Designing a minibinder for a bacterial KTSC domain-containing protein

Target sequence: MKAATAKMRRVEWNCNRYLRVERTVMKFQDTYFSREDRYSIGVESTSGRYYASIPVSNGILDYEEYYELTPDQYHQFLNDRGAAIDFVEACRRHEHDDLLLQQPGSNRGTSA

Starting binder: MEIYRLRARYDGRDYELIYVPGEFVLIRDENGRELYSGPAPSYDDDDVDYYLLYLFYLIVINQ

Modelled complex:
Amino acid sequence: MKAATAKMRRVEWNCNRYLRVERTVMKFQDTYFSREDRYSIGVESTSGRYYASIPVSNGILDYEEYYELTPDQYHQFLNDRGAAIDFVEACRRHEHDDLLLQQPGSNRGTSA
Amino acid sequence: MEIYRLRARYDGRDYELIYVPGEFVLIRDENGRELYSGPAPSYDDDDVDYYLLYLFYLIVINQ
């Protein structure tokens, strides 16, 4: 598995069944972090997609939610803090769920 | 930060594992229902498949 891309794999448990698996990896690299407004902007290096991320917690896990940005949004948000804040606050209101790079589960956290 | 996603199809059903080394791992069924979550150790890339497949076996296959 030396390729950087997702691989389709087949694992056979017994003669009447098998398991098919596909593994991918995302590598999030922040290019900007706002402590005051609690968000990051960055690049997911496997795909080259840009993102904004916010911290969330469900009482059990603390993690990040990553929202895809267009290249124009990425550059805009690095130069216009107000635009970035407006977008992030909409994310906190779950108004950009269609942009999530990872779909939330049933026990989705709230923004911290 | 590295986030691994393993999509698994077993016995006609789809599952998803999300793994963040040294942080957590979770397993969801095709309806987004969480079947397992918990803290997780940090494994090198070469060992991630074995770890996730072992956990999938314990939680989904060999219950």

Everything said here about binding comes from computed structures and predicted outcomes, with nothing measured.

1. D45→S makes a poorer predicted binder than the starting design. In the binder's helix, D45 forms a salt bridge and a backbone hydrogen bond with target R23. Serine is shorter and uncharged, and the candidate cannot be placed reliably on the target, which suggests that the charge pair helps anchor the starting design.

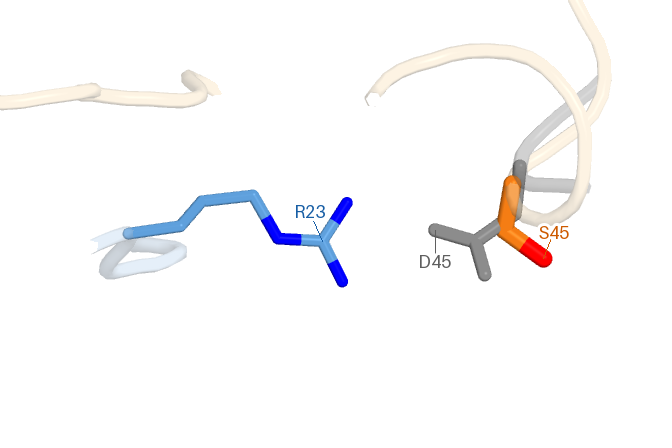
Binder D45→S near target R23, with the old side chain in gray, the new one in orange and target residues in blue. Only one of the repeated predictions is pictured each time, with dashes for its possible hydrogen bonds; the discussion ignores those that don't recur across predictions.

2. With R28→Q, the candidate underperforms in silico. R28, on the binder's third strand, hydrogen-bonds to the backbone of target Q103 and lies against target G105. The mutant's binding mode is uncertain, but glutamine may lack the reach to hold that loop.

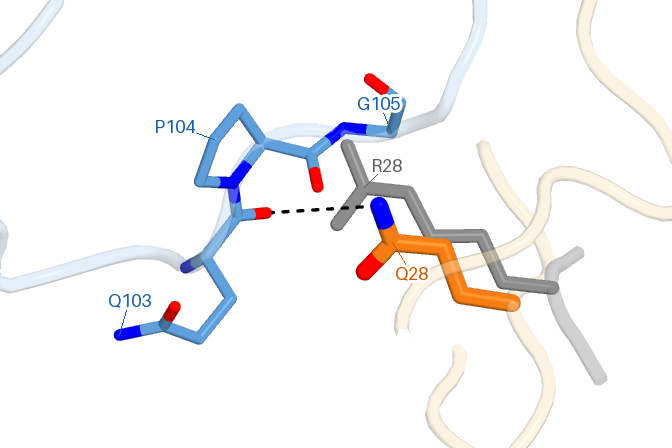
Binder R28→Q beside target Q103, P104 and G105.

3. E2→F and L53→I together are computed to be unfavorable. Binder E2, on the first strand, rests against target K27, while L53 in the helix only grazes target L19 and V21. Phenylalanine removes a negative charge beside a lysine, and isoleucine suits helices less well than leucine. No dependable complex emerges, and either mutation could be responsible.

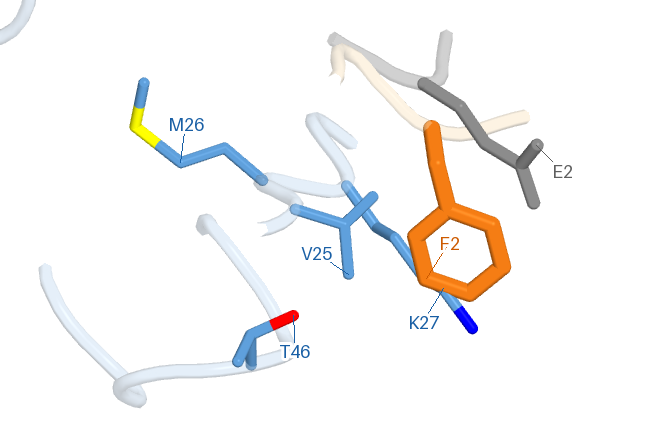
Binder E2→F near target V25, M26 and K27, with the candidate laid onto the earlier design's pose.

4. Y10→L, I18→F and F24→D weaken the modelled interaction. Binder Y10, on the first strand, hydrogen-bonds to target R17 and touches target L19. On the next two strands, I18 brushes target Q102 and F24 sits against target L61 and Y63. Aspartate seems ill suited to that hydrophobic patch, but the candidate's placement is unresolved and the effects cannot be separated.

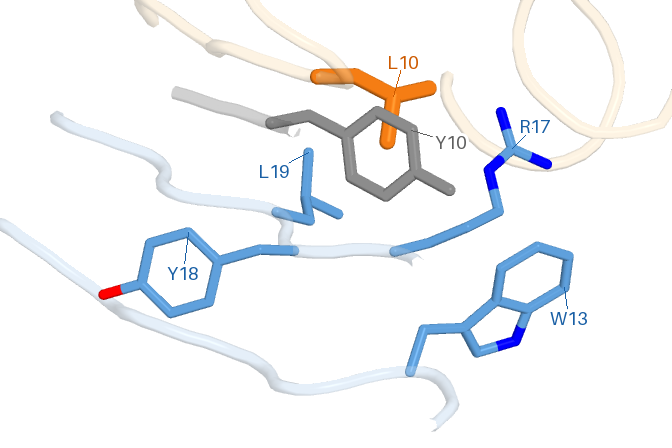
Binder Y10→L among target W13, R17, Y18 and L19.

5. G32→S leaves predicted binding about the same. This binder loop residue hydrogen-bonds through its backbone to target S106, and serine also makes a backbone hydrogen bond there. A small side chain appears tolerated, but the starting design remains the best so far.

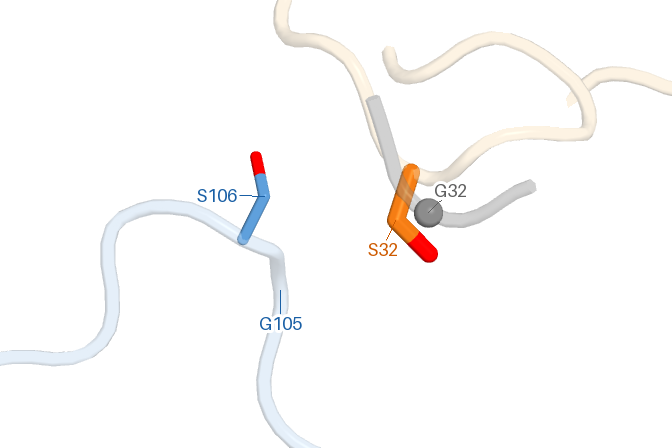
Binder G32→S next to target G105 and S106.

6. R5→T outperforms the starting design in silico by a wide margin. Both residues pair the binder's first strand with target T24 through the backbone, so the contacts do not explain the gain. One plausible reason is that threonine, branched at its beta carbon, favors a strand conformation. It also removes a positive charge near an arginine-rich target strand. This becomes the best design so far.

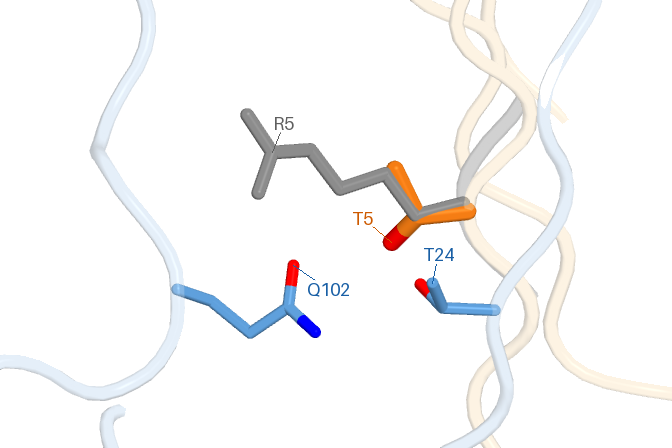
Binder R5→T with target T24 and Q102.

7. Combining E2→Q, D46→T and D49→E gives a much poorer predicted binder, with no trustworthy docking arrangement. Binder E2 loses its charge beside target K27. In the helix, D46 has no steady partner, whereas D49 forms salt bridges with target R9 and R23. Reduced negative charge or the longer reach of glutamate could upset these pairings, though neither is tested alone.

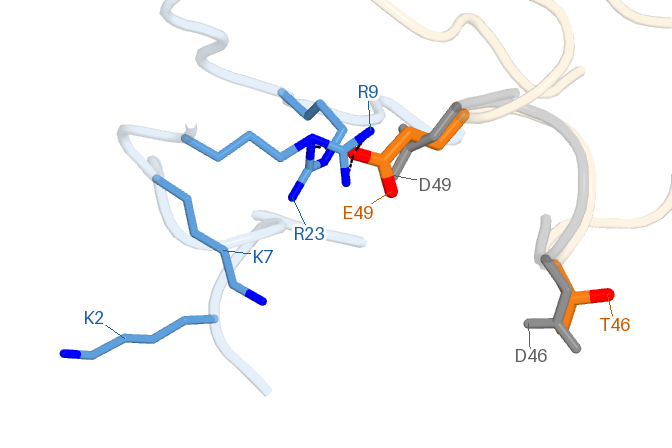
Binder D49→E and D46→T near target K2, K7, R9 and R23.

8. The modelled interaction gets much weaker with Y4→L, Y10→A and Y54→G. On the binder's first strand, Y4 covers target R23 and V25, and Y10 touches target L19. Y54 has no consistent target contact at this stage, but glycine could destabilize its helix. The prediction settles on no clear complex, and lost aromatic surface and a looser fold are both possible causes.

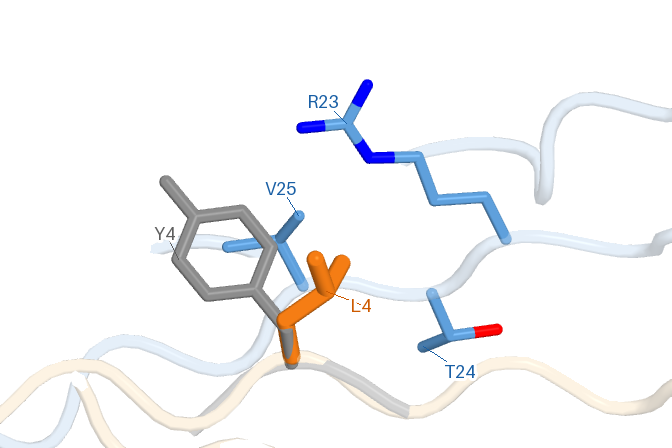
Binder Y4→L alongside target R23, T24 and V25.

9. R9→T with Y54→T makes no appreciable difference in silico. Binder position 9 keeps its backbone pairing with target R20, position 54 still has no steady partner, and binder M1 picks up contact with target Y66. Neither original side chain seems essential in this arrangement, and the mutations are not kept.

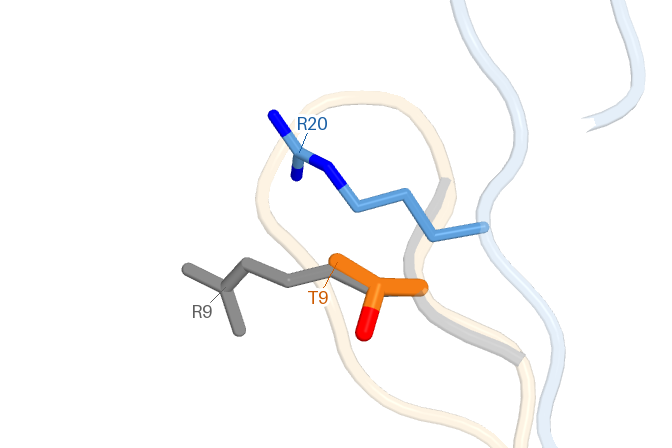
Binder R9→T opposite target R20.

10. M1→S plus E34→D yields a better predicted binder. At the start of the first strand, serine preserves the backbone pairing with target F28 and adds a hydrogen bond to target Y66. Binder loop residue 34 hydrogen-bonds to target N107 as either acid, while binder D11 loses a backbone bond to target Y18. The new polar contact may help, although the credit cannot be divided. Both mutations join the best design so far.

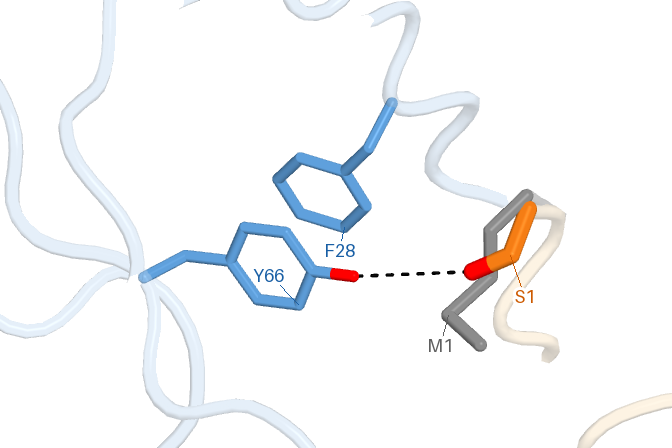
Binder M1→S near target F28 and Y66.

11. R7→K, F24→K and N62→A are computed to be strongly unfavorable together. Binder position 7 retains its backbone pairing with target E22, and position 62, near the chain's end, has no steady contact either way. Lysine at 24, however, hardly reaches target L61 and Y63, and binder I3 loses touch with target Y66. The lost hydrophobic packing is the likeliest explanation, though it is not isolated here.

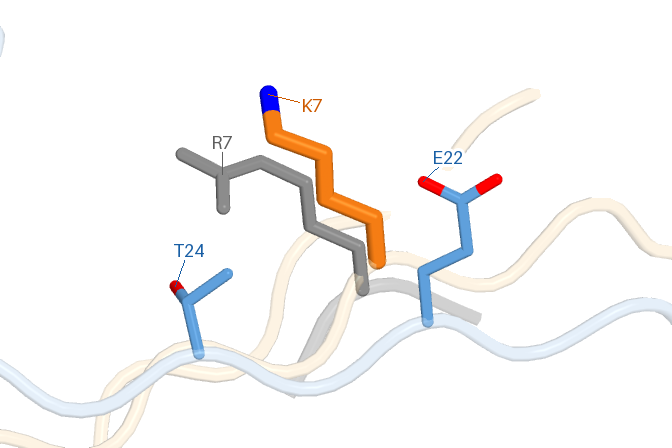
Binder R7→K by target E22 and T24.

12. The reversal T5→R underperforms badly in silico. Backbone pairing with target T24 survives, but arginine lacks the hydrogen bond to target Q102 that threonine makes in the best design so far. Together with candidate 6, this suggests that a short, strand-favoring residue with a hydroxyl suits the spot much better than a long cation.

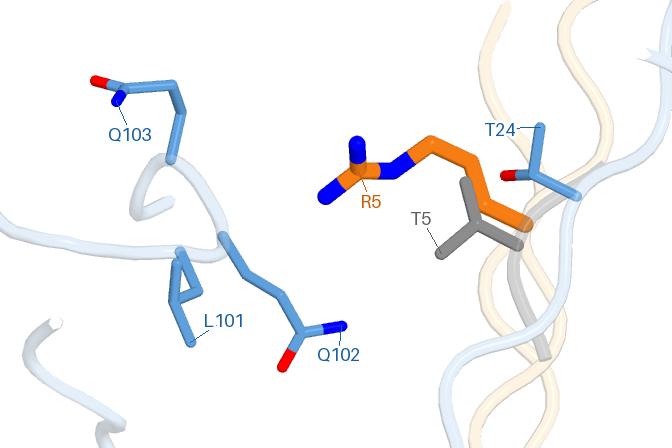
Binder T5→R with target T24, L101, Q102 and Q103.

13. On its own, R7→K leaves the modelled interaction essentially unchanged and is not adopted. Lysine keeps both the positive charge and the backbone pairing with target E22. The drop in candidate 11 therefore probably comes from its other mutations, or from their combination with this one.

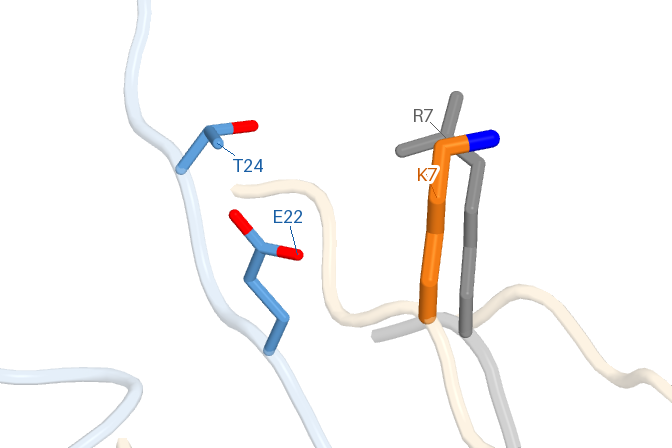
Binder R7→K facing target E22 and T24.

14. E23→K and F24→K, neighbors on the third strand, make a poorer predicted binder. Binder K23 gains a hydrogen bond to the backbone of target D62, but K24 touches only target Y63 and gives up target L61. Contacts shift elsewhere too, with binder G32 losing its bonds to target S106. As in candidate 11, the result is consistent with this patch preferring phenylalanine to a charged residue.

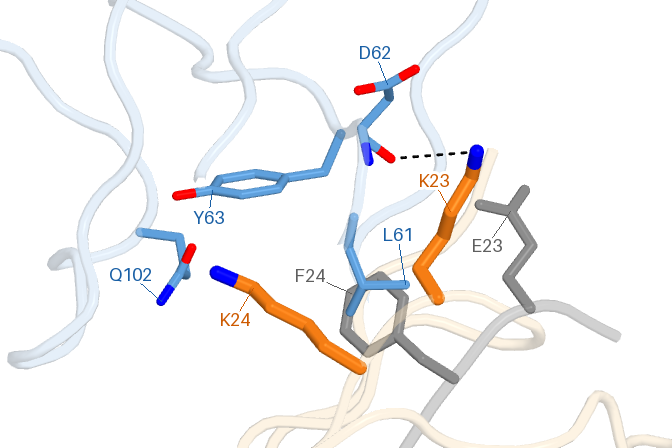
Binder F24→K and E23→K near target L61, D62, Y63 and Q102.

15. With L6→D, E23→K and G38→A, the modelled interaction gets stronger. Binder L6, midway along the first strand, lies against target V21 and R23, whereas aspartate sits between target R20 and R23 and forms a salt bridge with R23. The strand pairing adjusts: binder R7 gains a backbone bond to target V21, binder R9 switches from target R20 to L19, and binder A8 meets target Y18. Neither K23 nor A38, on the fourth strand, contacts the target steadily. Charge complementarity at position 6 is thus an appealing but unproven explanation. All three mutations enter the best design so far.

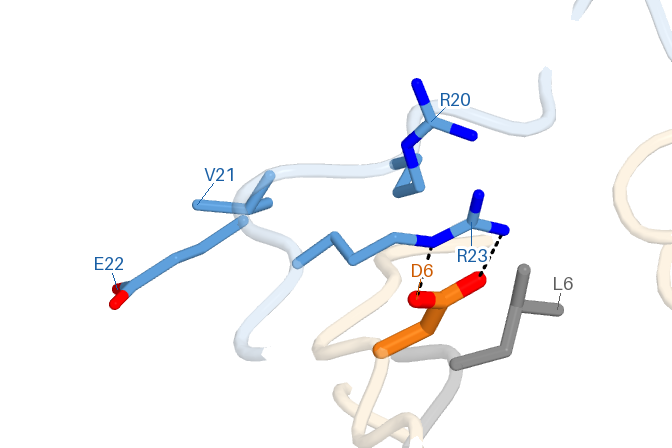
Binder L6→D along target R20, V21, E22 and R23.

16. Y10→F is computed to be roughly neutral. The ring stays against target R17 and Y18 and also reaches target L19, while nearby backbone pairing partly returns to its earlier pattern. The hydroxyl appears dispensable, but with no clear gain the binder keeps its tyrosine.

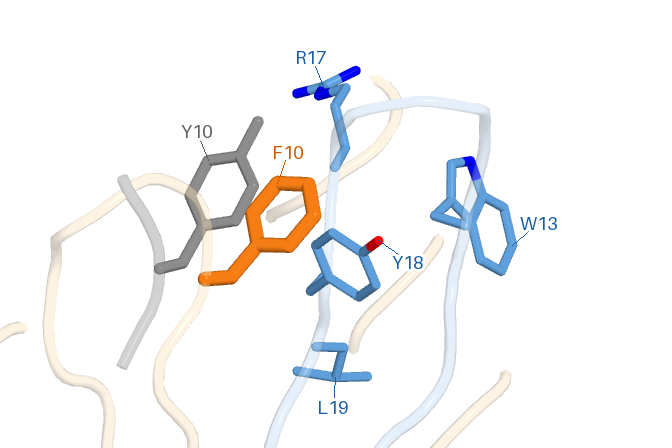
Binder Y10→F beside target W13, R17, Y18 and L19.

17. I3→F produces a far poorer predicted binder. Binder I3 pairs through its backbone with target M26 and nestles against target F28 and Q102. Phenylalanine keeps these contacts and adds target Y66, yet farther along the strand binder R7 loses its bond to target V21 and binder A8 leaves target Y18. The ring may be too bulky for the strand to sit as before, so extra contact need not mean a better fit.

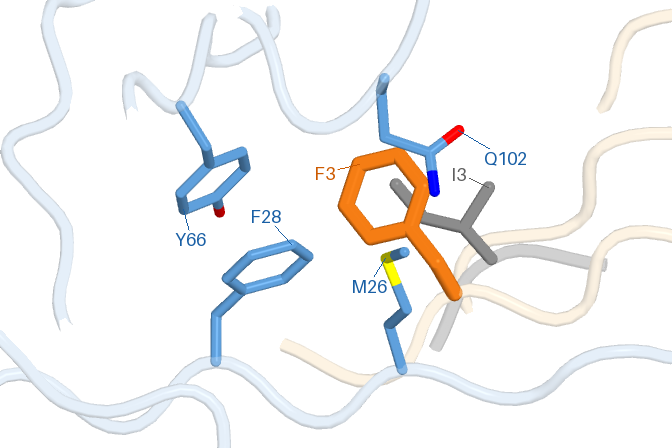
Binder I3→F among target M26, F28, Y66 and Q102.

18. S1→Y, Y10→D and G32→N together sharply underperform in silico. Binder Y1 leans on target F28 and Y66, D10 trades ring packing against target R17 and Y18 for a salt bridge with R17, and N32 retains the backbone bonds to target S106. Meanwhile binder T5 loses its hydrogen bond to target Q102. That loss or the missing ring at position 10 may outweigh the new contacts, but no single mutation can be blamed.

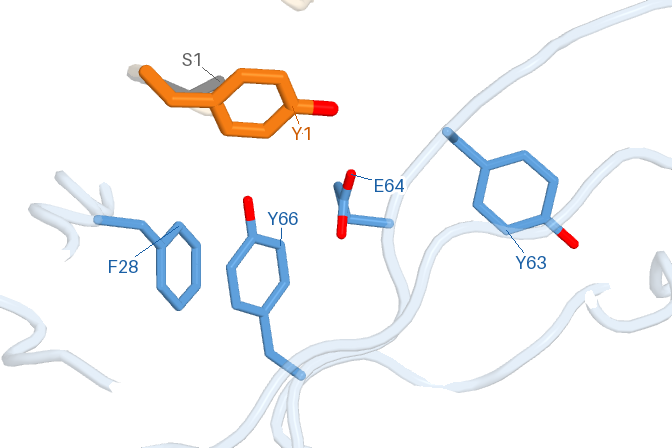
Binder S1→Y near target F28, Y63, E64 and Y66.

19. I3→Y is computed to be unfavorable. Like phenylalanine, tyrosine adds target Y66 to the contacts of this position, while the binder's R7 bond to target V21 disappears. Binder T5 also loses its bond to target Q102, and binder R9 comes close to the like-charged target R20. Both rings fare worse than isoleucine, supporting a preference for a compact, branched side chain.

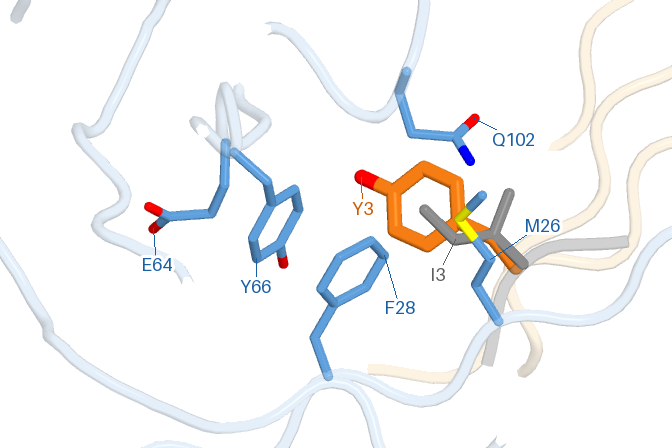
Binder I3→Y with target M26, F28, E64, Y66 and Q102.

The best design overall is candidate 15, which carries M1→S, R5→T, L6→D, E23→K, E34→D and G38→A. It is a far better predicted binder than the starting design, and its interface is modelled with confidence.

Final binder: SEIYTDRARYDGRDYELIYVPGKFVLIRDENGRDLYSAPAPSYDDDDVDYYLLYLFYLIVINQ

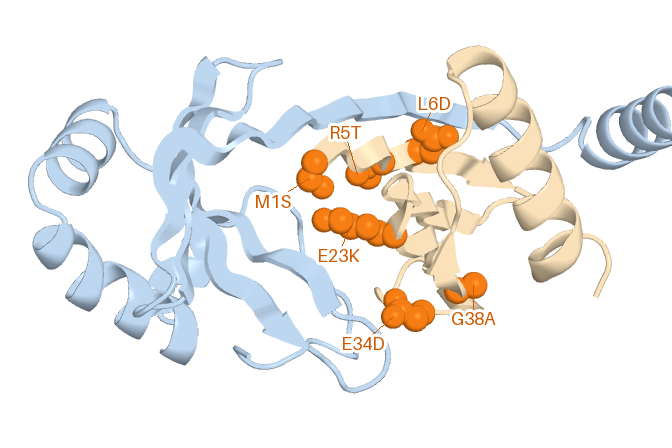
The final complex, with the target in pale blue, the binder in pale orange and side chains that differ from the start as orange spheres.

For this target, the predictions favor a binder whose first strand pairs backbone to backbone with the target stretch from L19 to F28. The clearest preferences on that binder strand are isoleucine over an aromatic ring at position 3, and threonine over arginine at position 5, within reach of target Q102. Position 7 accepts arginine or lysine opposite target E22, and position 10 accepts tyrosine or phenylalanine against target R17 and Y18. Serine at 1 and aspartate at 6 belong to favorable combinations, though neither is tested alone.

Beyond that strand, the models favor acidic binder residues such as D49 facing target R20 and R23, a hydrophobic F24 against target L61 and Y63, and R28 reaching the backbone of target Q103. In the final model, binder Y50, L53, Y54, Y57 and I61 also present a largely hydrophobic face to the target helix spanning K7 to C15, although no single mutation probes those contacts. The predictions argue against bulky rings at binder position 3, arginine at 5, glutamine at 28 and removing the acid at 45, and more tentatively against a charge at 24 or a nonaromatic residue at 10.